# Reading an antibody interface on CutA, one substitution at a time

Target, the bacterial cation tolerance protein CutA: MKYCCILSTVPGIKRARILAGLLISRRLAACVQILPGLESHYRWRGKKETSKEVLLLIKTQVSNYKRLEKTLLENHPYEVPEIICLPITKGSKAYLDWISKEVTAL
Starting binder, an antibody Fv made of VH and VL: VH: QVQLVQSGAEVRKPGASTKVSCKASGYTFSSYLYHWVRQAPGQGLEWMGIIRPDDGTTTYAQKLQGRVTMTRDTSTSTVYMELSSLRSEDTAVYYCARTSGGPYGYRGLLAYWGQGTLVTVSS VL: QSVLTQPSSVSGTPGQRVTISCSGSSSNDFENFGNWYQQLPGTAPKLLIYGTNNRASGVPDRFSGSKSGTSASLAISGLQSEDEADYYCAALGISSLGVVFGGGTKLTVL

Predicted structure:
């Protein structure tokens, strides 16, 4: 697959905006959508926990994943942030072509 | 059992460099982030920087940029902090610290600390 | 520049409750506000409280944390002589993603 949607979560909207701005300005992503209002349920250190989070939906090319991952790791407040890549198997041609134009090749 | 064991005390002259080691044991070394924090005599804690051992990526406190270098050796489970162009003001106890781990821990949470290494800078 | 301000000292008598305050310059300057470290004389710091009100492993129930606006507080109930130490609040700076420490508070048990 040439295109992907990358998921990452952050503790608040301010961090989401910082990451979105950074990914766009560096042309590592064509679009970053910010979804507030996540409620995360998990076990951590033997305890059931709940936290409020914000989801980033990042549209880019698979070839940018490594550079994008490094940028997220360097600028993420979590020690082990959620960074997962979902391949885009189908999309409208015009939209996918737009992604290619807006991101750095390589 | 989580352990961070630091190298021994050092005496250095102004203008020299020092390199402090911190050996990790009891867990998977590369799964965590490592910080360096120093404390001058009678003073508070001062953050120096962080290293991600997986790829060697570092971030340094702005005041120390250009004088501090943090490295790791994954084969020996050791992180290093090197401070160059030493001044008398660099006399301090230098601590390494490790993060708590897991995907919901913050990168700046210093869950485990080494015993400290006194570096004395004197003429 | 992000700053965490603590009183330089506080004191109390055995059995009493004391609080140590920590004030941030702005809530917009910090992520992960409300972490506390204890440093006993001659020892390394240790994590005491994280995420505002969670006790680290092995920390007695008499230690508790809270947060209101740009301020965090460490409370110690049932004060004991072994609680005499320096206490540091800490946060993650939002711009630097580095650790910011307060200046520290010396607790004296009278």
């Amino acid at each position: 697959m040439k295109y992907c949607c990358i998921l990452s979560t952050v503790p608040g909207i301010k961090r989401a905006r910082i990451l979105a701005g950074l990914l766009i300005s560096r042309r590592l992503a064509a679009c970053v959508q910010i979804l507030p209002g996540l409620e995360s349920h998990y076990r951590w250190r033997g305890k059931k926990e709940t936290s409020k989070e914000v989801l980033l939906l990042i549209k880019t090319q698979v070839s940018n994943y490594k550079r994008l991952e490094k940028t997220l790791l360097e600028n993420h407040p979590y020690e082990v942030p959620e960074i997962i890549c979902l391949p885009i198997t189908k999309g409208s041609k015009a939209y996918l072509d737009w992604i290619s134009k807006e991101v750095t090749a390589l | 059992q989580v352990q961070l064991v630091q190298s021994g005390a050092e005496v250095r002259k102004p203008g020299a460099s020092t390199k402090v080691s911190c050996k990790a044991s009891g867990y998977t070394f590369s799964s965590y982030l490592y910080h360096w924090v120093r404390q001058a005599p009678g003073q508070g804690l001062e953050w120096m920087g962080i290293i991600r051992p997986d790829d060697g990526t570092t971030t340094y406190a702005q005041k120390l940029q250009g004088r501090v270098t943090m490295t790791r050796d994954t084969s020996t489970s050791t992180v290093y902090m090197e401070l160059s162009s030493l001044r008398s003001e660099d006399t301090a106890v230098y601590y390494c610290a490790r993060t708590s781990g897991g995907p919901y821990g913050y990168r700046g949470l210093l869950a485990y600390w080494g015993q400290g290494t006194l570096v004395t800078v004197s003429s | 520049q992000s700053v965490l301000t603590q009183p330089s000292s506080v004191s109390g008598t055995p059995g009493q409750r004391v609080t140590i305050s920590c004030s941030g310059s702005s809530s917009n300057d910090f992520e992960n506000f409300g972490n506390w470290y204890q440093q006993l004389p001659g020892t390394a710091p240790k994590l005491l409280i994280y995420g505002t009100n969670n006790r680290a492993s092995g920390v007695p129930d008499r230690f508790s944390g809270s947060k209101s606006g740009t301020s965090a507080s460490l409370a110690i109930s049932g004060l004991q002589s072994e609680d005499e130490a320096d206490y540091y609040c800490a946060a993650l700076g939002i711009s630097s993603l580095g650790v910011v420490f307060g200046g520290g508070t010396k607790l004296t048990v009278l």

Residues are numbered sequentially along each chain. Nobody has measured binding here: the structures and the effects alike are the output of a structure prediction model.

The site on CutA combines three surfaces. Helices supply K14, R15, I18, K70, L73, E74 and N75; strands supply S40, Y42, W44, E49, S51 and E53; loops supply P11, R45, H76, P77, Y78, E79 and V80. It is therefore a mixture of aromatic patches, acidic residues and a basic corner.

In the starting model, the long CDR-H3 of VH does most of the work. Y104 lies against target Y42 and W44, Y106 against P11, P77 and Y78, and R107 bonds to the backbone of the 73–77 stretch. VL covers the basic corner, where its E31 forms a salt bridge with target R15 and its L97 rests on R15, N75, H76 and P77.

Each trial changes the running best, which at first is the starting design.

## VL L97M

Would you kindly tell me whether the VL L97M variant is a gain or a loss for binding, in your view?

Seemingly neither; the prediction is a wash, and the running best stays. L97 sits in CDR-L3, touching target R15, N75, H76 and P77. M97 keeps all but P77, while VH R107 loses a bond to the backbone of H76. Presumably one flexible hydrophobic side chain simply stands in for another.

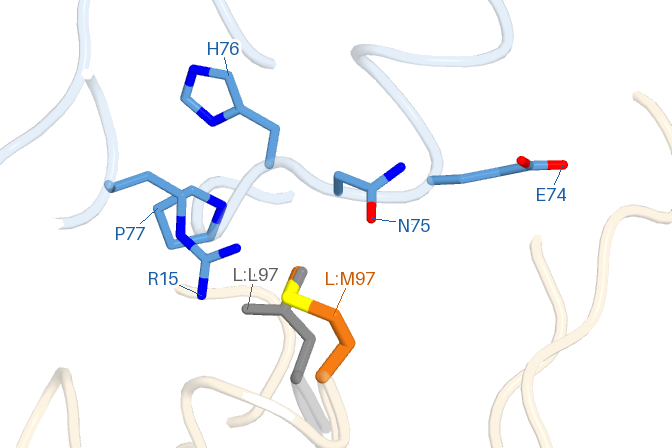
VL L97M, with the old side chain in gray, the new one in orange and target residues R15, E74, N75, H76 and P77 in blue. Throughout, dashed lines are the polar contacts of just the one model drawn; the text goes by what most predictions agree on, which may be fewer bonds.

## VH G105K

If you can, please tell me: with the VH G105K variant, does the binder become less sticky toward the target?

No, it is predicted to become stickier, and G105K is carried forward. G105, in CDR-H3, offers only a backbone-to-backbone hydrogen bond with target E79. K105 keeps that bond, lies against W44 and adds a salt bridge with E49. Nearby, Y104 trades W44 for E53, and Y106 loses Y78. The likely reason for the gain is opposite charge: a lysine now faces an acidic residue.

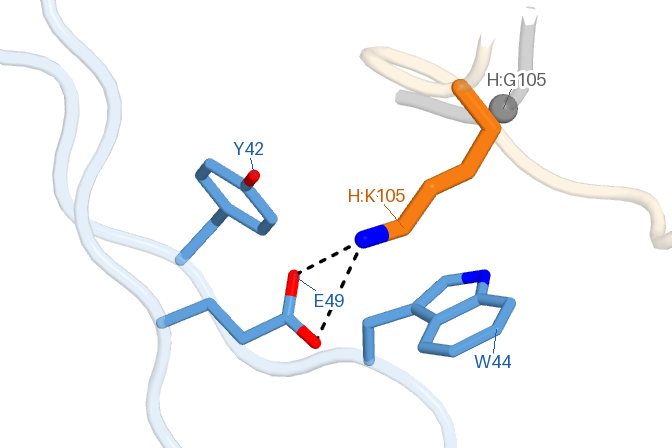
VH G105K beside target residues Y42, W44 and E49.

## VL I94K

Characterise the effect of VL I94K on binding to the target.

Neutral: predicted binding is unaltered, so the running best stays. I94, in CDR-L3, touches target K14 and I18, and its backbone bonds to R15. K94 keeps the backbone bond and the I18 contact but loses K14. Two lysines carry like charge, which may explain that loss, yet the overall prediction hardly registers it.

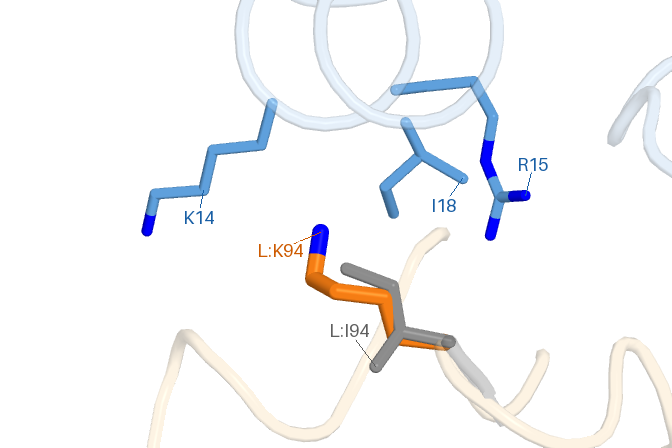
VL I94K beside target residues K14, R15 and I18.

## VH G102E

Would the VH G102E variant bind the target weaker than the running best, or stronger?

Weaker, most likely, according to the model; the substitution is dropped. G102, in CDR-H3, only grazes target W44, E79 and V80. E102 seems busier, with a hydrogen bond and packing on W44 plus a backbone bond to E79. But the neighbouring backbone bonds from S100 to R45 and from G101 to W44 disappear. Perhaps a long side chain here disturbs more than it earns.

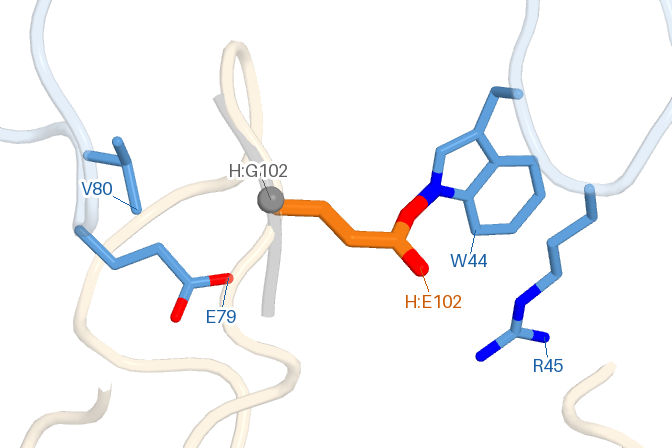
VH G102E beside target residues W44, R45, E79 and V80.

## VL L97V

Would you kindly tell me whether the VL L97V variant is a gain or a loss for binding, in your view?

Seemingly neither: the model calls it even, and the running best stays. L97 spans target R15, N75, H76 and P77, whereas the shorter V97 reaches only N75. VH R107 gains contact with E79 but loses its bond to the backbone of H76. The smaller side chain plausibly accounts for the lost contacts; why losing them costs so little, the contacts don't say.

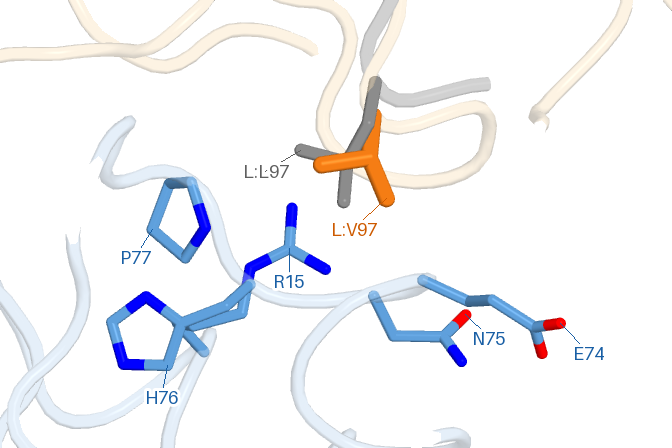
VL L97V beside target residues R15, E74, N75, H76 and P77.

## VH G102R + VL Y50R + VL L97S

If you can, please tell me: with the VH G102R + VL Y50R + VL L97S variant, does the binder become less sticky toward the target?

Yes, much less sticky by prediction, and the running best stays. In CDR-H3, R102 gains packing on target W44 and a salt bridge with E49. In the VL framework, Y50 grazes W44, while R50 settles on nothing. In CDR-L3, S97 bonds to R15 but touches only R15 and N75. Replacing a greasy side chain with a small polar one may contribute, but the three changes can't be separated.

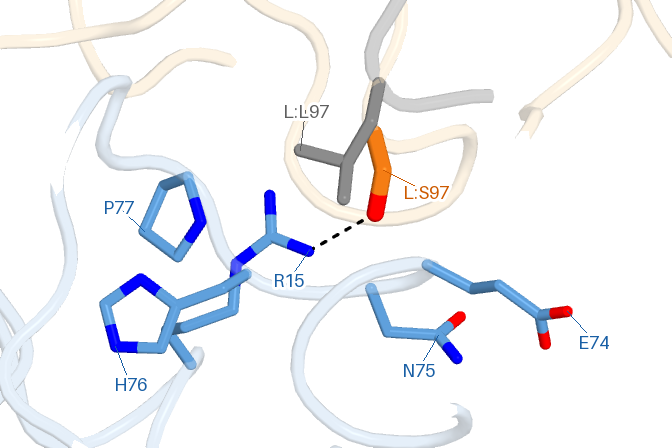
VL L97S beside target residues R15, E74, N75, H76 and P77.

## VH S100D

Characterise the effect of VH S100D on binding to the target.

Neutral: binding is predicted to be unaltered, and the running best stays. S100, in CDR-H3, holds target R45 through a backbone hydrogen bond. D100 keeps it, adds a salt bridge with R45 and packs on W44, but G101 loses its backbone bond to W44. The charge pairing is sensible chemistry; presumably the loss next door offsets it.

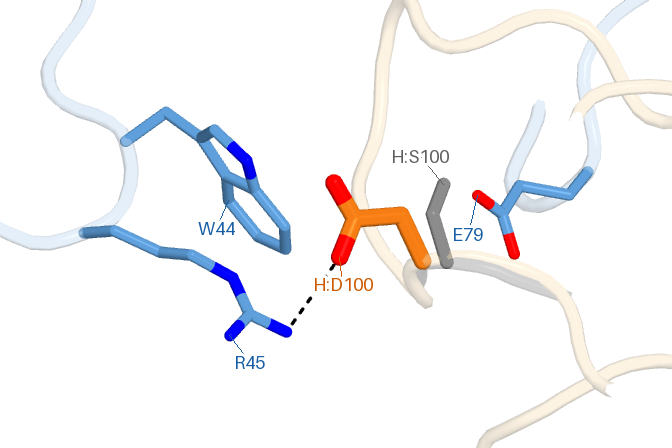
VH S100D beside target residues W44, R45 and E79.

## VH T57A

Would the VH T57A variant bind the target weaker than the running best, or stronger?

Probably neither; the two are predicted to be roughly equal, and the running best stays. T57, in CDR-H2, packs on target E74, and A57 makes no steady contact. Two side-chain bonds to target backbone also go, from R52 to E79 and from R107 to E74. The smaller alanine explains the lost packing, and the flat result suggests that T57 contributes little.

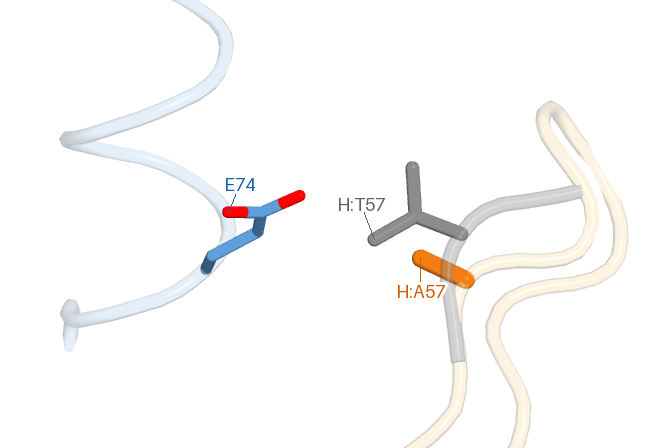
VH T57A beside target residue E74.

## VH Y104R

Would you kindly tell me whether the VH Y104R variant is a gain or a loss for binding, in your view?

Seemingly a gain, the model predicts, and Y104R joins G105K in the running best. Y104, in CDR-H3, packs on target Y42 and E53. R104 keeps both, adds S40 and Y78, and forms salt bridges with E53 and E82. G101 loses its backbone bond to W44, and P103 swaps V80 for W44. Positive charge facing acidic residues is the probable source of the improvement.

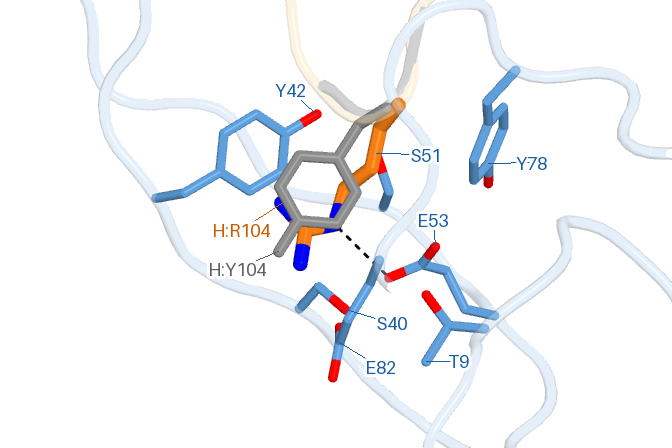
VH Y104R beside target residues T9, S40, Y42, S51, E53, Y78 and E82.

## VH G101F + VH G102N + VH R107F

If you can, please tell me: with the VH G101F + VH G102N + VH R107F variant, does the binder become less sticky toward the target?

Yes, far less sticky in the model's estimate, so the running best stays. All three positions are in CDR-H3. F101 packs on target V80, and N102 on W44. F107 keeps its backbone pairing with P77 and touches Y78, but R107's side-chain bonds to the backbone of E74 and H76 are gone. Phenylalanine can't form such bonds, a plausible cost, though not one isolated here.

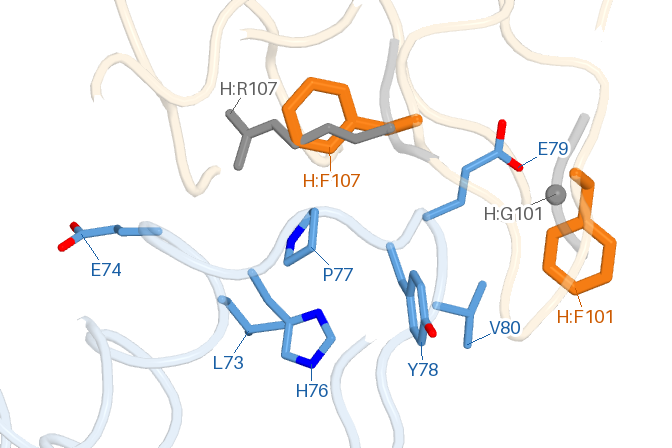
VH R107F and G101F beside target residues L73, E74, H76, P77, Y78, E79 and V80.

## VH G102S + VH K105G + VH G108N

Characterise the effect of VH G102S + VH K105G + VH G108N on binding to the target.

Unfavourable: predicted binding suffers, and the running best stays. These too are CDR-H3 positions. S102 packs on target W44. G105 keeps the backbone pairing with E79 but gives up the E49 salt bridge and the W44 contact. Position 108 touches nothing steadily before or after. Losing the lysine's charge probably matters, since G105K helped on its own, but the shares of the other two are unknown.

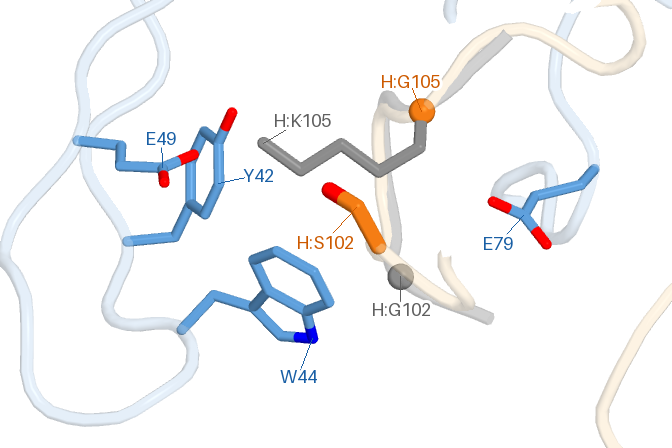
VH K105G and G102S beside target residues Y42, W44, E49 and E79.

## VH L33I + VH Y106W + VL L97I

Would the VH L33I + VH Y106W + VL L97I variant bind the target weaker than the running best, or stronger?

Weaker, most likely, on the model's reckoning; the running best stays. I33, in CDR-H1, still packs on target E79, and W106, in CDR-H3, still covers P11 and P77. I97, in CDR-L3, loses only P77. S100 also drops a hydrogen bond to E79. These small shifts don't clearly explain the decline, nor do they show which substitution causes it.

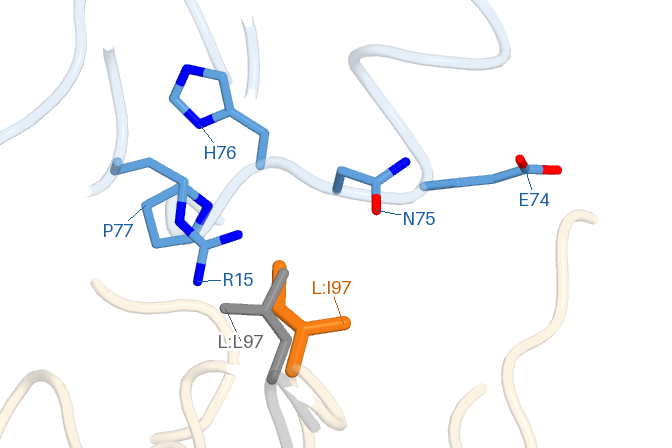
VL L97I beside target residues R15, E74, N75, H76 and P77.

## VH R52H + VL E31T + VL L97F

Would you kindly tell me whether the VH R52H + VL E31T + VL L97F variant is a gain or a loss for binding, in your view?

Seemingly a loss, and a large one by prediction; the running best stays. R52, in CDR-H2, packs on target L73 and bonds to the backbone of E79, while H52 does neither. E31, in CDR-L1, has a salt bridge with R15, and T31 merely grazes P77. F97, in CDR-L3, keeps all of L97's contacts. The lost charge pair is a reasonable suspect, but the trial can't single it out.

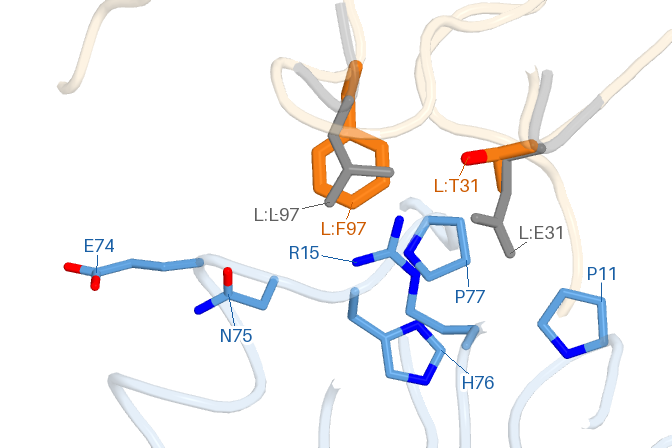
VL L97F and E31T beside target residues P11, R15, E74, N75, H76 and P77.

## VH L33R + VH D55F + VH T99K

If you can, please tell me: with the VH L33R + VH D55F + VH T99K variant, does the binder become less sticky toward the target?

Yes, the model expects it to be far less sticky, and the running best stays. R33, in CDR-H1, gains a salt bridge with target E79. F55, in CDR-H2, newly packs on K70 and L73. K99, in CDR-H3, touches E79 but loses T99's hydrogen bond to it. S100's backbone bond to R45 and R52's bond to the backbone of E79 also vanish. The contacts gained don't account for so large a drop.

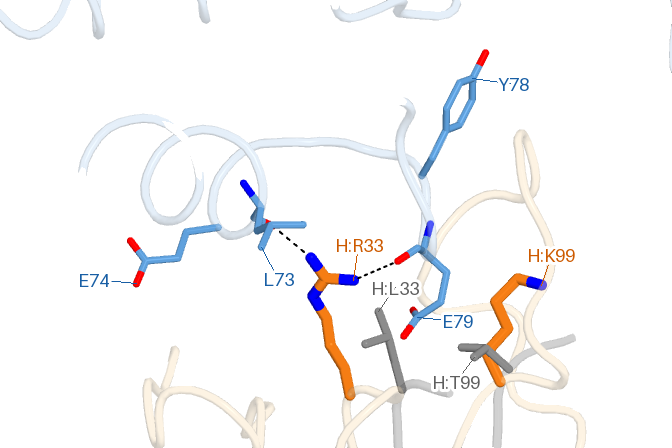
VH L33R and T99K beside target residues L73, E74, Y78 and E79.

## VH S100I + VH G102A + VH Y106F

Characterise the effect of VH S100I + VH G102A + VH Y106F on binding to the target.

Favourable: predicted binding improves, and all three CDR-H3 substitutions are carried forward. I100 packs on target W44 and makes a backbone bond to E79, giving up S100's backbone bond to R45. A102 also rests on W44, and F106 keeps Y106's hold on P11 and P77. Extra hydrophobic cover on an aromatic residue is a likely help, though no single substitution can claim the credit.

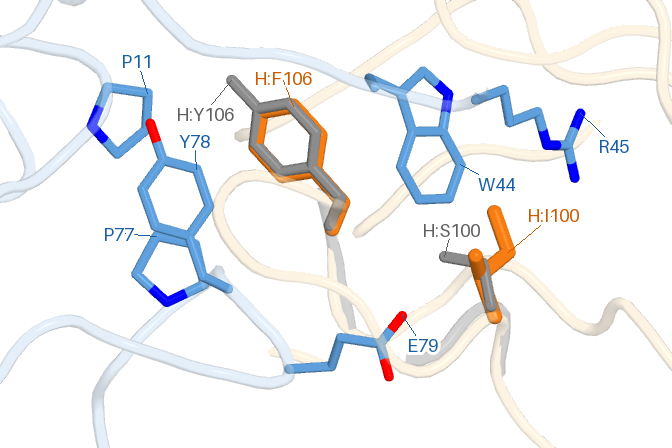
VH Y106F and S100I beside target residues P11, W44, R45, P77, Y78 and E79.

## The overall best design

The last variant is the overall best. It carries S100I, G102A, Y104R, G105K and Y106F, all in VH, and is predicted to bind far better than the starting design.

Final binder, VH and VL: VH: QVQLVQSGAEVRKPGASTKVSCKASGYTFSSYLYHWVRQAPGQGLEWMGIIRPDDGTTTYAQKLQGRVTMTRDTSTSTVYMELSSLRSEDTAVYYCARTIGAPRKFRGLLAYWGQGTLVTVSS VL: QSVLTQPSSVSGTPGQRVTISCSGSSSNDFENFGNWYQQLPGTAPKLLIYGTNNRASGVPDRFSGSKSGTSASLAISGLQSEDEADYYCAALGISSLGVVFGGGTKLTVL

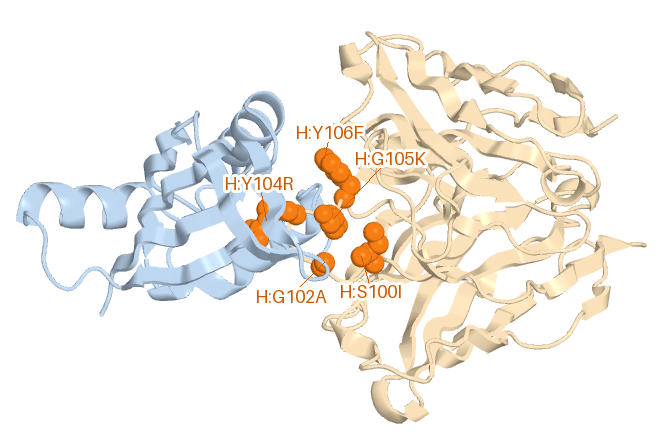
The whole final complex, with the target pale blue, the binder pale orange and the side chains that differ from the start as orange spheres.

## What does this target want from a binder?

The predictions favor a CDR-H3 that puts positive charge near the target's acidic strand residues. Lysine at VH 105 faces E49, and arginine at VH 104 lies by E53; each helped when tried alone. In the final model R104 still touches E53, although its salt bridge is no longer seen.

Around W44, they favor compact, hydrophobic side chains: isoleucine at VH 100 and alanine at VH 102, with the caveat that these arrived together, alongside Y106F. Position 102 deserves care. Glutamate there was worse alone, and arginine, asparagine and serine all appeared in losing combinations.

An aromatic residue at VH 106 suits P11 and P77. Phenylalanine came with a gain and tryptophan with a loss, both in company. R107 is best left as arginine, since its side chain reaches the target's backbone, though its replacement was never tested alone.

On the VL side, E31 pairs with R15 and seems worth keeping, again on combined evidence. Position 97 accepts leucine, methionine or valine about equally; serine, isoleucine and phenylalanine appeared only in losing combinations. Position 94 tolerates lysine, and VH T57 can become alanine without a predicted cost.

Above all, new contacts alone are a poor guide: several variants gained salt bridges or packing and were still predicted to bind worse.